# Mutating a nanobody against DksA

The target is the RNA polymerase-binding transcription factor DksA from Pseudomonadota.

Target sequence: MSPLQLEYFRQQLLQWREDLVEESKQTIENLKDEVRDVGDEAERATRETENSLELRTRDRYRKLISKIDSTLKRVDSGDYGYCVDTGEEIGLDRLSARLTAERTLDAQERWEHLQKQMGD

Starting nanobody, numbered sequentially rather than by an antibody scheme: QVQLQESGGGLVQAGGSLRLSCAASGSTADFFHIGWYRQAPGKQRELVAHSTWTGRTTYADSVKGRFTISRDNAKNTVYLQMNSLKPEDTAVYYCNALVIDEDGEADSYWGQGTQVTVSS

Predicted complex (target, then binder):
Amino acid sequence: MSPLQLEYFRQQLLQWREDLVEESKQTIENLKDEVRDVGDEAERATRETENSLELRTRDRYRKLISKIDSTLKRVDSGDYGYCVDTGEEIGLDRLSARLTAERTLDAQERWEHLQKQMGD
Amino acid sequence: QVQLQESGGGLVQAGGSLRLSCAASGSTADFFHIGWYRQAPGKQRELVAHSTWTGRTTYADSVKGRFTISRDNAKNTVYLQMNSLKPEDTAVYYCNALVIDEDGEADSYWGQGTQVTVSS
Repeated sequence: MSPLQLEYFRQQLLQWREDLVEESKQTIENLKDEVRDVGDEAERATRETENSLELRTRDRYRKLISKIDSTLKRVDSGDYGYCVDTGEEIGLDRLSARLTAERTLDAQERWEHLQKQMGD
Repeated sequence: QVQLQESGGGLVQAGGSLRLSCAASGSTADFFHIGWYRQAPGKQRELVAHSTWTGRTTYADSVKGRFTISRDNAKNTVYLQMNSLKPEDTAVYYCNALVIDEDGEADSYWGQGTQVTVSS
């Protein structure tokens, strides 16, 4: 991976992280507004459904921020773009589709299969 | 599985306007980002504009004030209005969408690209 390609991916990771943080702040503000009691039962039921969706969305953002932070550490250490299991290059096509990829496609499938066995 | 279909590219004289469209279909994905990248011959692909889930927009400095991104969530469509076009805007324009799953994995989906050519 060239220095220009590595910097491209670094900037994408930083941009995604900033956007996720800002989107997470909006979700927190929406949940604070729920503290107020609403007198209409139908309106309250709609509100509760919306809040549940926002909490799940916030959880997904938090998980991705964690993956981005781990990935940025690999960028800084020089390990980004190499499979953590085999040391092989992950490839630009896979990185363009999954920016936080840690493994080649084959290694990822093997890792996921192992996780199912360990979860027994 | 998200499928992205671009339209609206073509040849235009400098100072002219074009409107690109990107229709998203498939598993009715909730996009974290959706937007546009471009790639000129011999250059690296670059972000042009994208919109987040809550409607926050980000623009490349080179297009700020000339290009406007908008979304029609009912149609799962994103638009790029390109005004005051310059020859340096000549590129293949790619629609891009980011989807975040329940485990926090993020995947980018890309359209096939649409050619925009700005003649002097």

All structures and binding effects here are computed predictions, not measurements.

## Phe32Asn, His33Phe and Ser108Leu

In CDR1, Phe32 rests against target Asp19, Leu20, Glu23 and Tyr61, and His33 hydrogen-bonds to Asp19. In CDR3, Ser108 pairs backbones with target Ala97. Is this mutant predicted to bind worse than the start?

Result: No, about equally, so the start remains the current lead. Asn32 keeps only Tyr61, Phe33 takes over its other partners, and Leu108 adds target Trp16 and Leu99. Gains may offset losses.

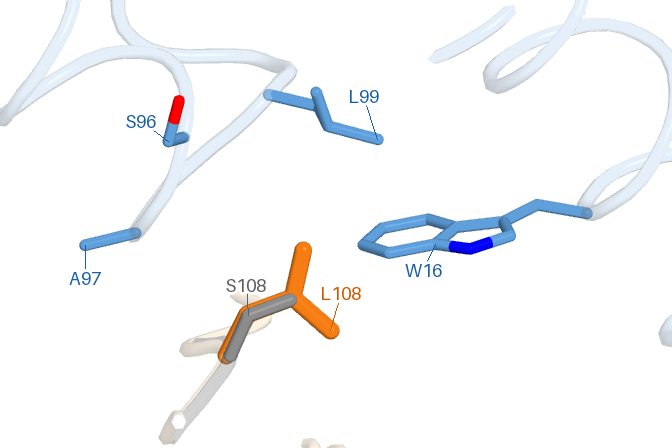
Ser108Leu (old side chain gray, new orange) with target Trp16, Ala97 and Leu99 (blue). In every panel, a dashed line is a polar contact in that particular model; a bond that most other predictions lack is treated as absent in the text.

## Gly104Arg

CDR3's Gly104 grazes target Arg60, Lys63, Leu64 and Lys67. Is predicted binding stronger or weaker with arginine?

Result: Much weaker. No reliable binding pose emerges, perhaps because a bulky cation suits this basic patch poorly.

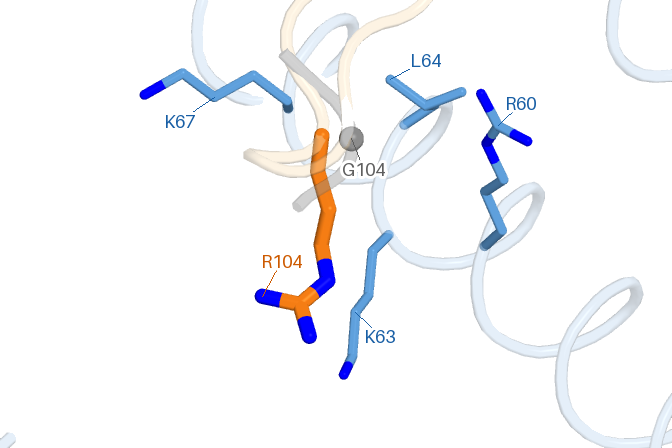
Gly104Arg with target Arg60, Lys63, Leu64 and Lys67.

## Phe32Trp, Asp101Leu and Gly104Ala

Binder Phe32 spans target Leu20 and Tyr61, while CDR3's Asp101 and Gly104 skim target Arg60. Is this mutant expected to outperform the current lead?

Result: No, it is a poorer predicted binder. Trp32 keeps the same partners, Leu101 makes little contact and Ala104 meets target Lys63, but neighboring CDR3 residues lose contacts. The loop may be displaced, though no single mutation can be blamed.

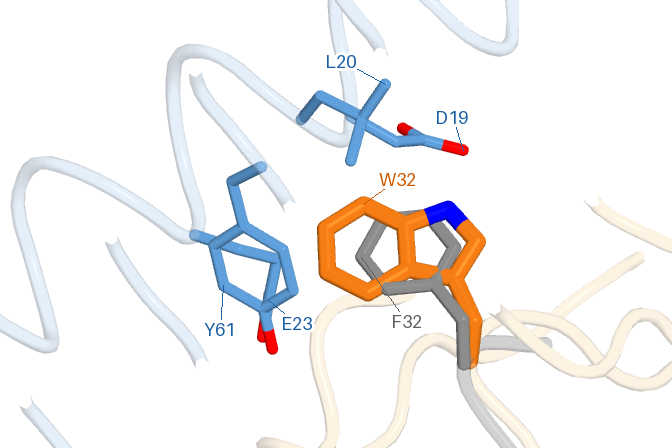
Phe32Trp with target Asp19, Leu20, Glu23 and Tyr61.

## Gly104Asp

Binder Gly104 lightly touches the target's basic patch. Would modelled binding suffer with aspartate there?

Result: Yes, badly. Asp104 forms salt bridges with target Arg60 and Lys63, but binder Glu102 loses its backbone hydrogen bond to Lys63, and binder Glu105 its packing against target Lys67. Both charges fare poorly, suggesting the loop needs glycine's small size or flexibility.

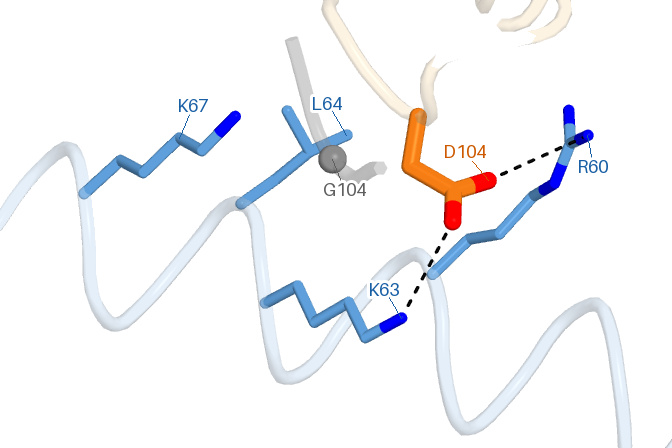
Gly104Asp with target Arg60, Lys63 and Lys67.

## Thr52His, Thr58Tyr and Leu98Phe

In CDR2, Thr52 hydrogen-bonds to target Glu23 and Thr58 brushes target Gln15 and Asp19. CDR3's Leu98 lies against target Trp16. What happens to predicted binding?

Result: It deteriorates sharply. Phe98 retains Trp16, but the pose shifts, with His52 reaching target Thr57 and Tyr58 meeting target Glu23 and Gln26. The added bulk probably disrupts CDR2's original hydrogen bonds.

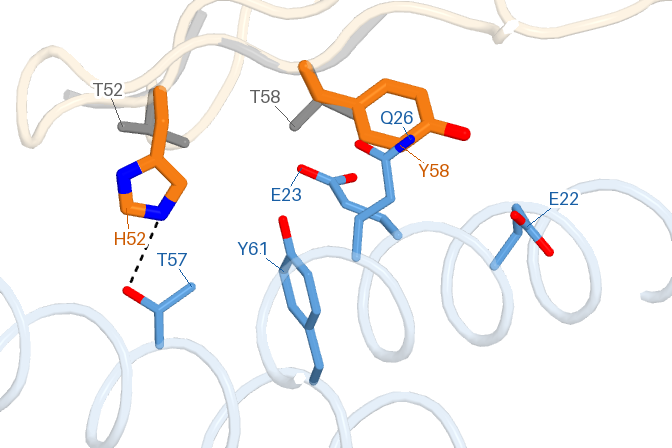
Thr52His and Thr58Tyr with target Glu23, Gln26 and Thr57, the old binder overlaid on the new pose.

## His33Leu

Binder His33 hydrogen-bonds to target Asp19. Could leucine give a tighter hold?

Result: Yes, a tighter hold is predicted, and this becomes the current lead. Leu33 contacts target Trp16 and Asp19, and framework Gln44 gains a hydrogen bond to target Leu4's backbone. Nonpolar packing may outweigh the lost bond.

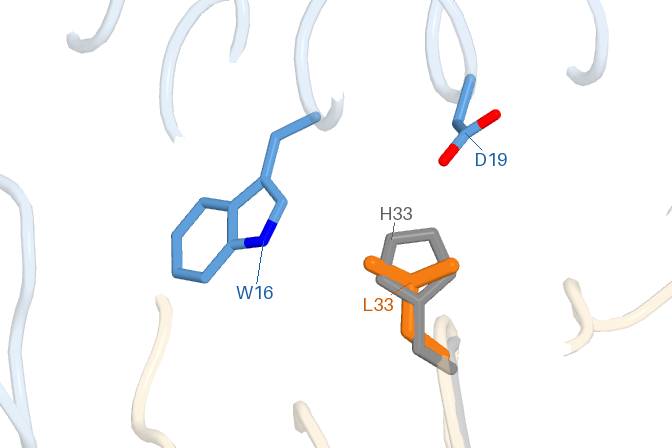
His33Leu with target Trp16 and Asp19.

## Leu98Ile, Asp103Gly and Gly104Leu

In CDR3, Leu98 contacts target Trp16, while Asp103 and Gly104 graze target Lys63 and Lys67. Is this mutant expected to bind worse?

Result: Yes, far worse. Ile98 keeps Trp16, Gly103 has no stable partner, and Leu104 presses on target Arg60 and Lys63. Binder Glu102 and Glu105 lose contacts again, casting suspicion on the replacement of Gly104.

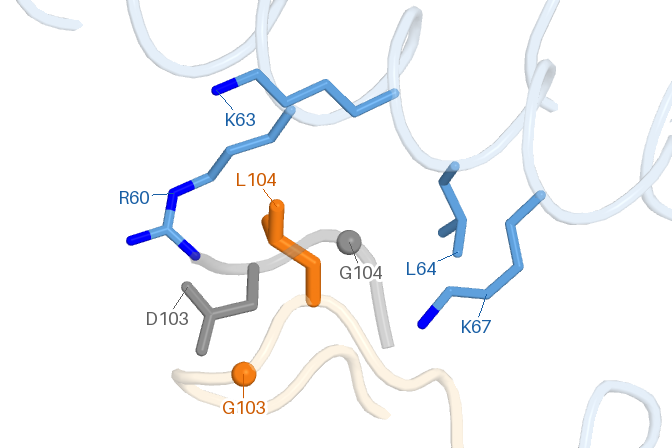
Gly104Leu and Asp103Gly with target Arg60, Lys63 and Lys67.

## Asp107Asn and Ser108Val

CDR3's Asp107 forms a salt bridge with target Arg98, and Ser108 pairs with target Ala97. Is modelled binding stronger or weaker?

Result: Weaker. Val108 adds contact with target Trp16, but Asn107 offers Arg98 only a hydrogen bond. Losing the charge pair is a plausible cause.

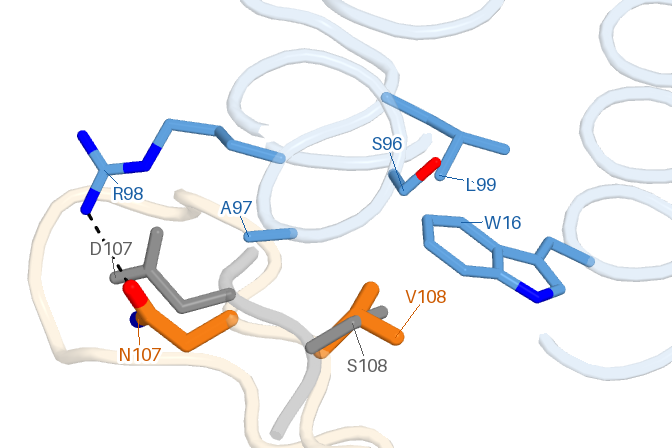
Ser108Val and Asp107Asn with target Trp16, Ala97 and Arg98.

## Leu33Phe and Glu105Thr

Binder Leu33 touches target Trp16 and Asp19, and CDR3's Glu105 forms salt bridges with target Lys67 and Arg98. Is this a better predicted binder than the current lead?

Result: No, they are on par. Phe33 keeps Trp16, while Thr105 hydrogen-bonds to Lys67 and leans on Arg98. These two salt bridges appear dispensable.

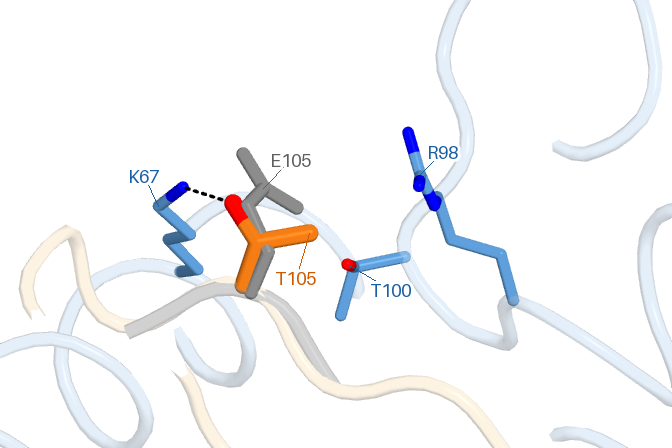
Glu105Thr with target Lys67 and Arg98.

## Ser108Asn

Binder Ser108 bonds to target Ala97 through its backbone. Would predicted binding suffer with asparagine?

Result: No, it holds steady, and the mutation is not adopted here. Asn108 keeps that bond, touches target Trp16 and hydrogen-bonds to target Ser96's backbone. The contacts do not explain the lack of gain.

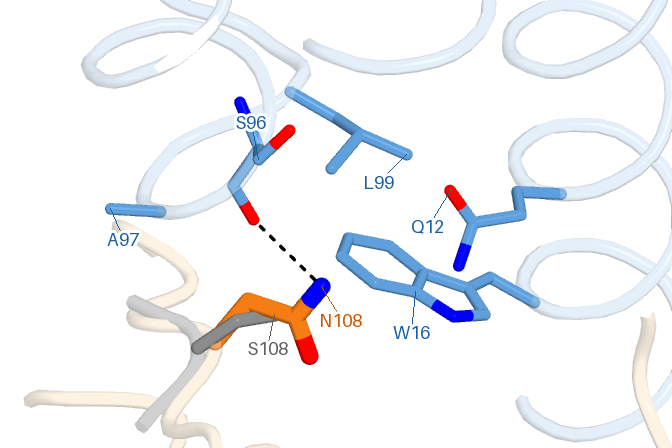
Ser108Asn with target Trp16, Ser96 and Ala97.

## Thr52Ser and Asp107Ser

Binder Thr52 contacts target Asp19 and Glu23, and binder Asp107 pairs with target Arg98. How does computed binding respond to two serines?

Result: It deteriorates. Ser52 keeps Glu23 but loses Asp19, and Ser107 reduces the salt bridge to a hydrogen bond. Either loss could be responsible.

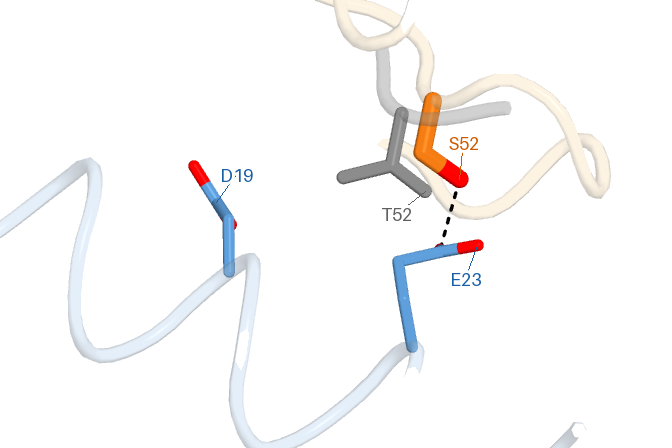
Thr52Ser with target Asp19 and Glu23.

## Asp30Asn

CDR1's Asp30 has no lasting contact with the target. Could asparagine tighten the hold?

Result: No, the predicted hold stays similar. Asn30 also lacks a partner, which probably explains why.

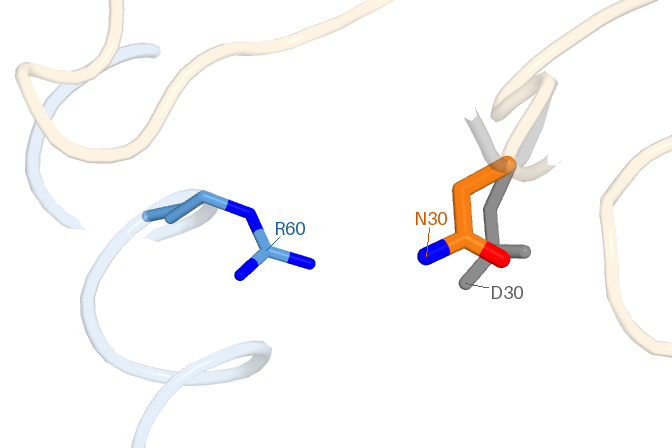
Asp30Asn with target Arg60.

## Glu105Phe

Binder Glu105 pairs its charge with target Lys67 and Arg98. Is the phenylalanine mutant predicted to bind worse?

Result: No, about equally. The ring lies against both residues, so packing may substitute for charge, even with a few contacts lost elsewhere.

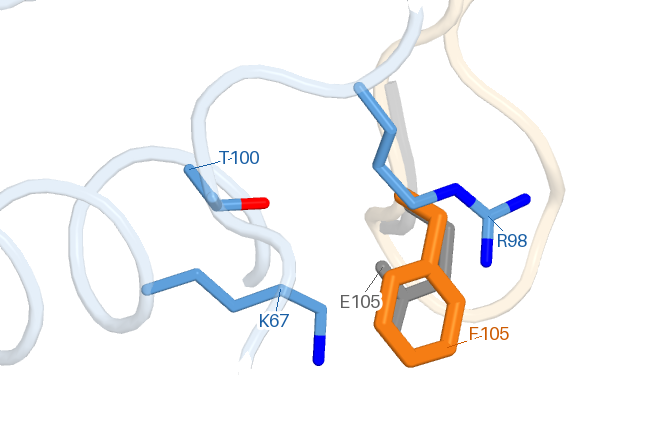
Glu105Phe with target Lys67 and Arg98.

## Phe32Leu

Binder Phe32 sits among target Asp19, Leu20, Glu23 and Tyr61. Does leucine make expected binding stronger or weaker?

Result: Weaker. Leu32 reaches only Tyr61, and binder Ile100 loses its contact with that tyrosine. Uncovering this surface seems costly, and the earlier Phe32Asn mutant may have been spared because Phe33 filled in.

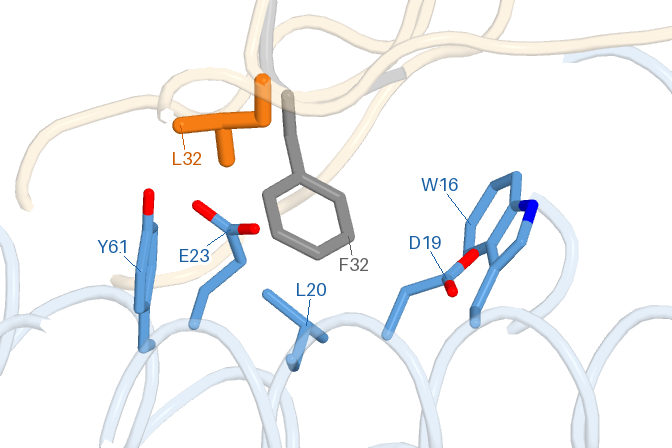
Phe32Leu with target Asp19, Leu20, Glu23 and Tyr61.

## Trp53Asn and Thr58Ser

In CDR2, Trp53 skims target Glu23 and Tyr61, and Thr58 skims target Gln15 and Asp19. Is this mutant the better predicted binder?

Result: No, it matches the current lead. Asn53 hydrogen-bonds to Tyr61, while Ser58 only brushes Gln15. Both positions seem peripheral enough to accept change.

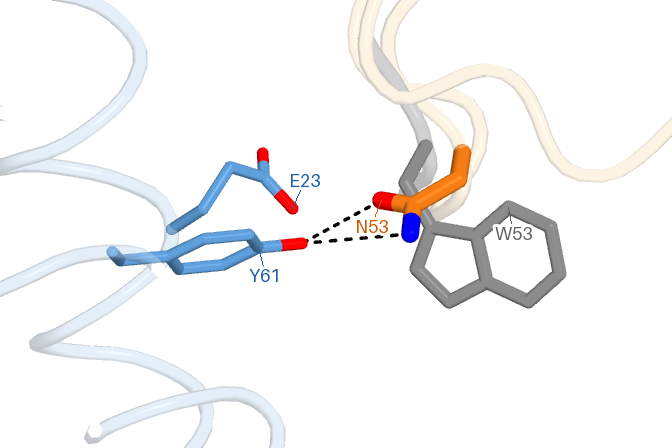
Trp53Asn with target Glu23 and Tyr61.

## Leu33Tyr and Ile100Ser

Binder Leu33 meets target Trp16 and Asp19, and CDR3's Ile100 nestles against target Arg60, Tyr61 and Leu64. Would modelled binding suffer?

Result: Yes, severely. Tyr33 keeps Trp16, but Ser100 merely grazes Arg60. Lost hydrophobic packing at position 100 is the likelier cause, though tyrosine may contribute.

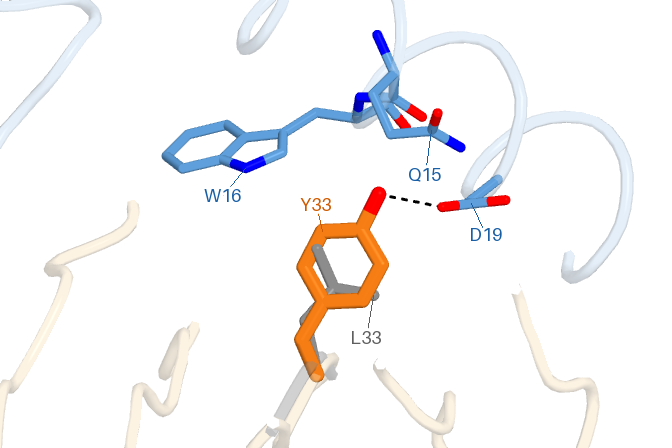
Leu33Tyr with target Gln15, Trp16 and Asp19.

## Thr54Ser and Ala106Gly

CDR2's Thr54 hydrogen-bonds to target Glu23, and CDR3's Ala106 rests on target Trp16 and Leu64. What happens to predicted binding when each loses a methyl group?

Result: It improves, making this the current lead. Ser54 preserves the hydrogen bonds, but packing decreases at both positions, so the contacts do not explain the gain.

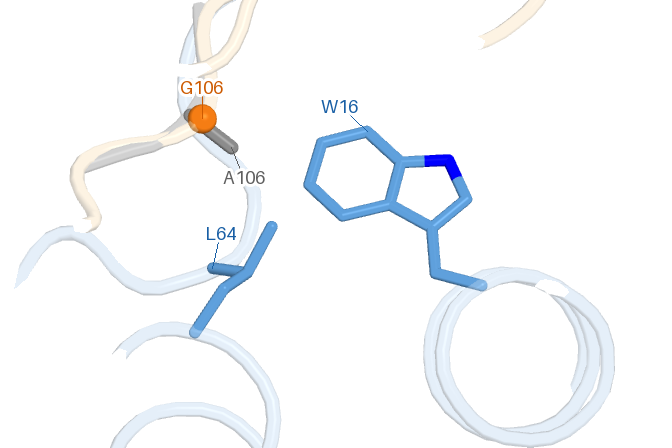
Ala106Gly with target Trp16 and Leu64.

## Ser54Thr, Arg56Ile and Thr58Pro

In CDR2, Ser54 hydrogen-bonds to target Glu23, Arg56 forms a salt bridge with it, and Thr58 grazes target Gln15 and Asp19. Could this mutant grip more tightly?

Result: No, the predicted hold is looser. Thr54 keeps the hydrogen bonds and Pro58 stays marginal, while Ile56 touches only target Glu22. The lost salt bridge or proline's backbone constraint may be responsible.

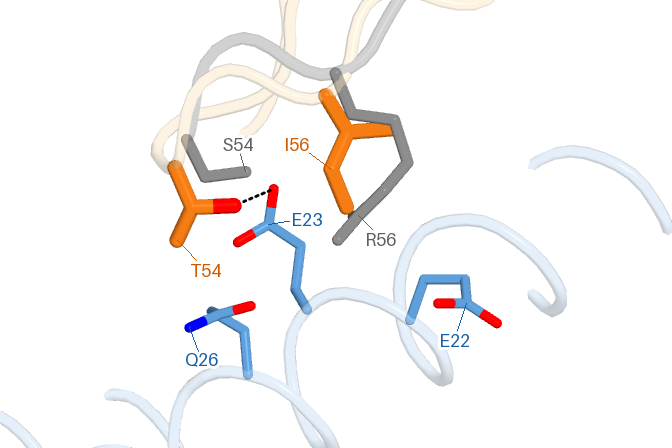
Ser54Thr and Arg56Ile with target Glu22, Glu23 and Gln26.

## Trp53Thr, Thr58Val and Ser108Asn

Binder Trp53 and Thr58 lightly touch the target around Glu23 and Asp19, and binder Ser108 pairs with target Ala97. Is computed binding stronger or weaker?

Result: Stronger, and this becomes the current lead. Thr53 and Val58 remain peripheral, Asn108 adds target Trp16 and Ser96, and framework Arg45 and Leu47 reach target Tyr8 and Gln15. Ser108Asn alone was neutral earlier, so the combination may seat the nanobody better.

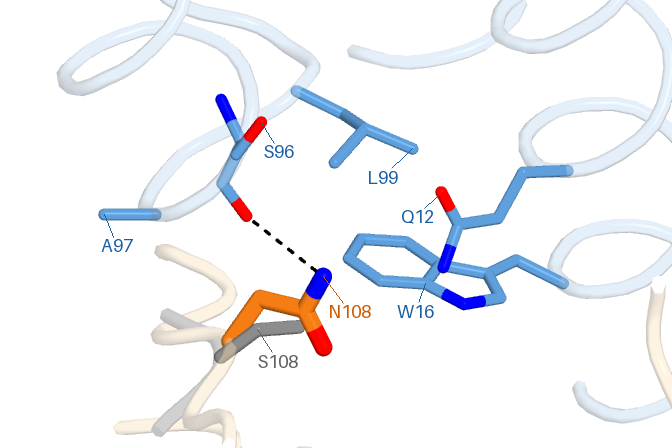
Ser108Asn with target Trp16, Ser96 and Ala97.

## What does DksA want from a binder?

The best design carries His33Leu, Trp53Thr, Thr54Ser, Thr58Val, Ala106Gly and Ser108Asn, and is predicted to bind far better than the start.

Final sequence: QVQLQESGGGLVQAGGSLRLSCAASGSTADFFLIGWYRQAPGKQRELVAHSTTSGRTVYADSVKGRFTISRDNAKNTVYLQMNSLKPEDTAVYYCNALVIDEDGEGDNYWGQGTQVTVSS

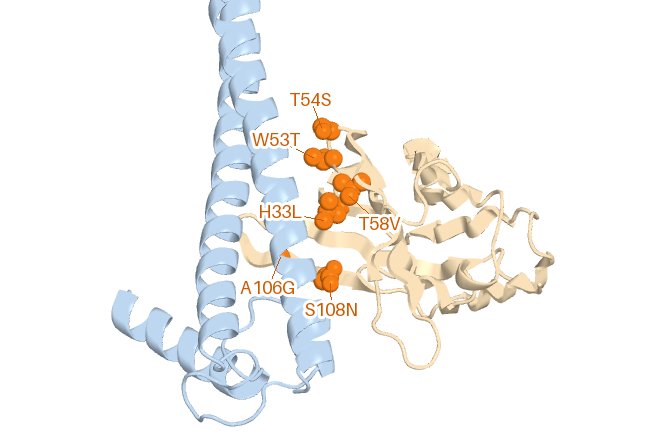
The final complex, target pale blue and binder pale orange, with side chains that differ from the start as orange spheres.

The predictions favor a hydrophobic center, with binder Phe32, Leu33, Leu98 and Ile100 covering target Trp16, Leu20, Tyr61 and Leu64. On one side, target Asp19 and Glu23 suit hydrogen-bond donors and a positive charge, supplied by binder His50, Thr52, Ser54 and Arg56. On the other, target Arg98 appears to prefer an acidic residue at binder position 107, beside the backbone pairing made by position 108. Binder positions 30, 53 and 105 tolerate change.

The predictions argue most consistently against replacing binder Gly104, even to gain salt bridges. They also disfavor shrinking Phe32 without compensation and, less certainly because the mutations come in groups, making Ile100 small and polar, neutralizing Arg56 or Asp107, or crowding positions 52 and 58 with large rings.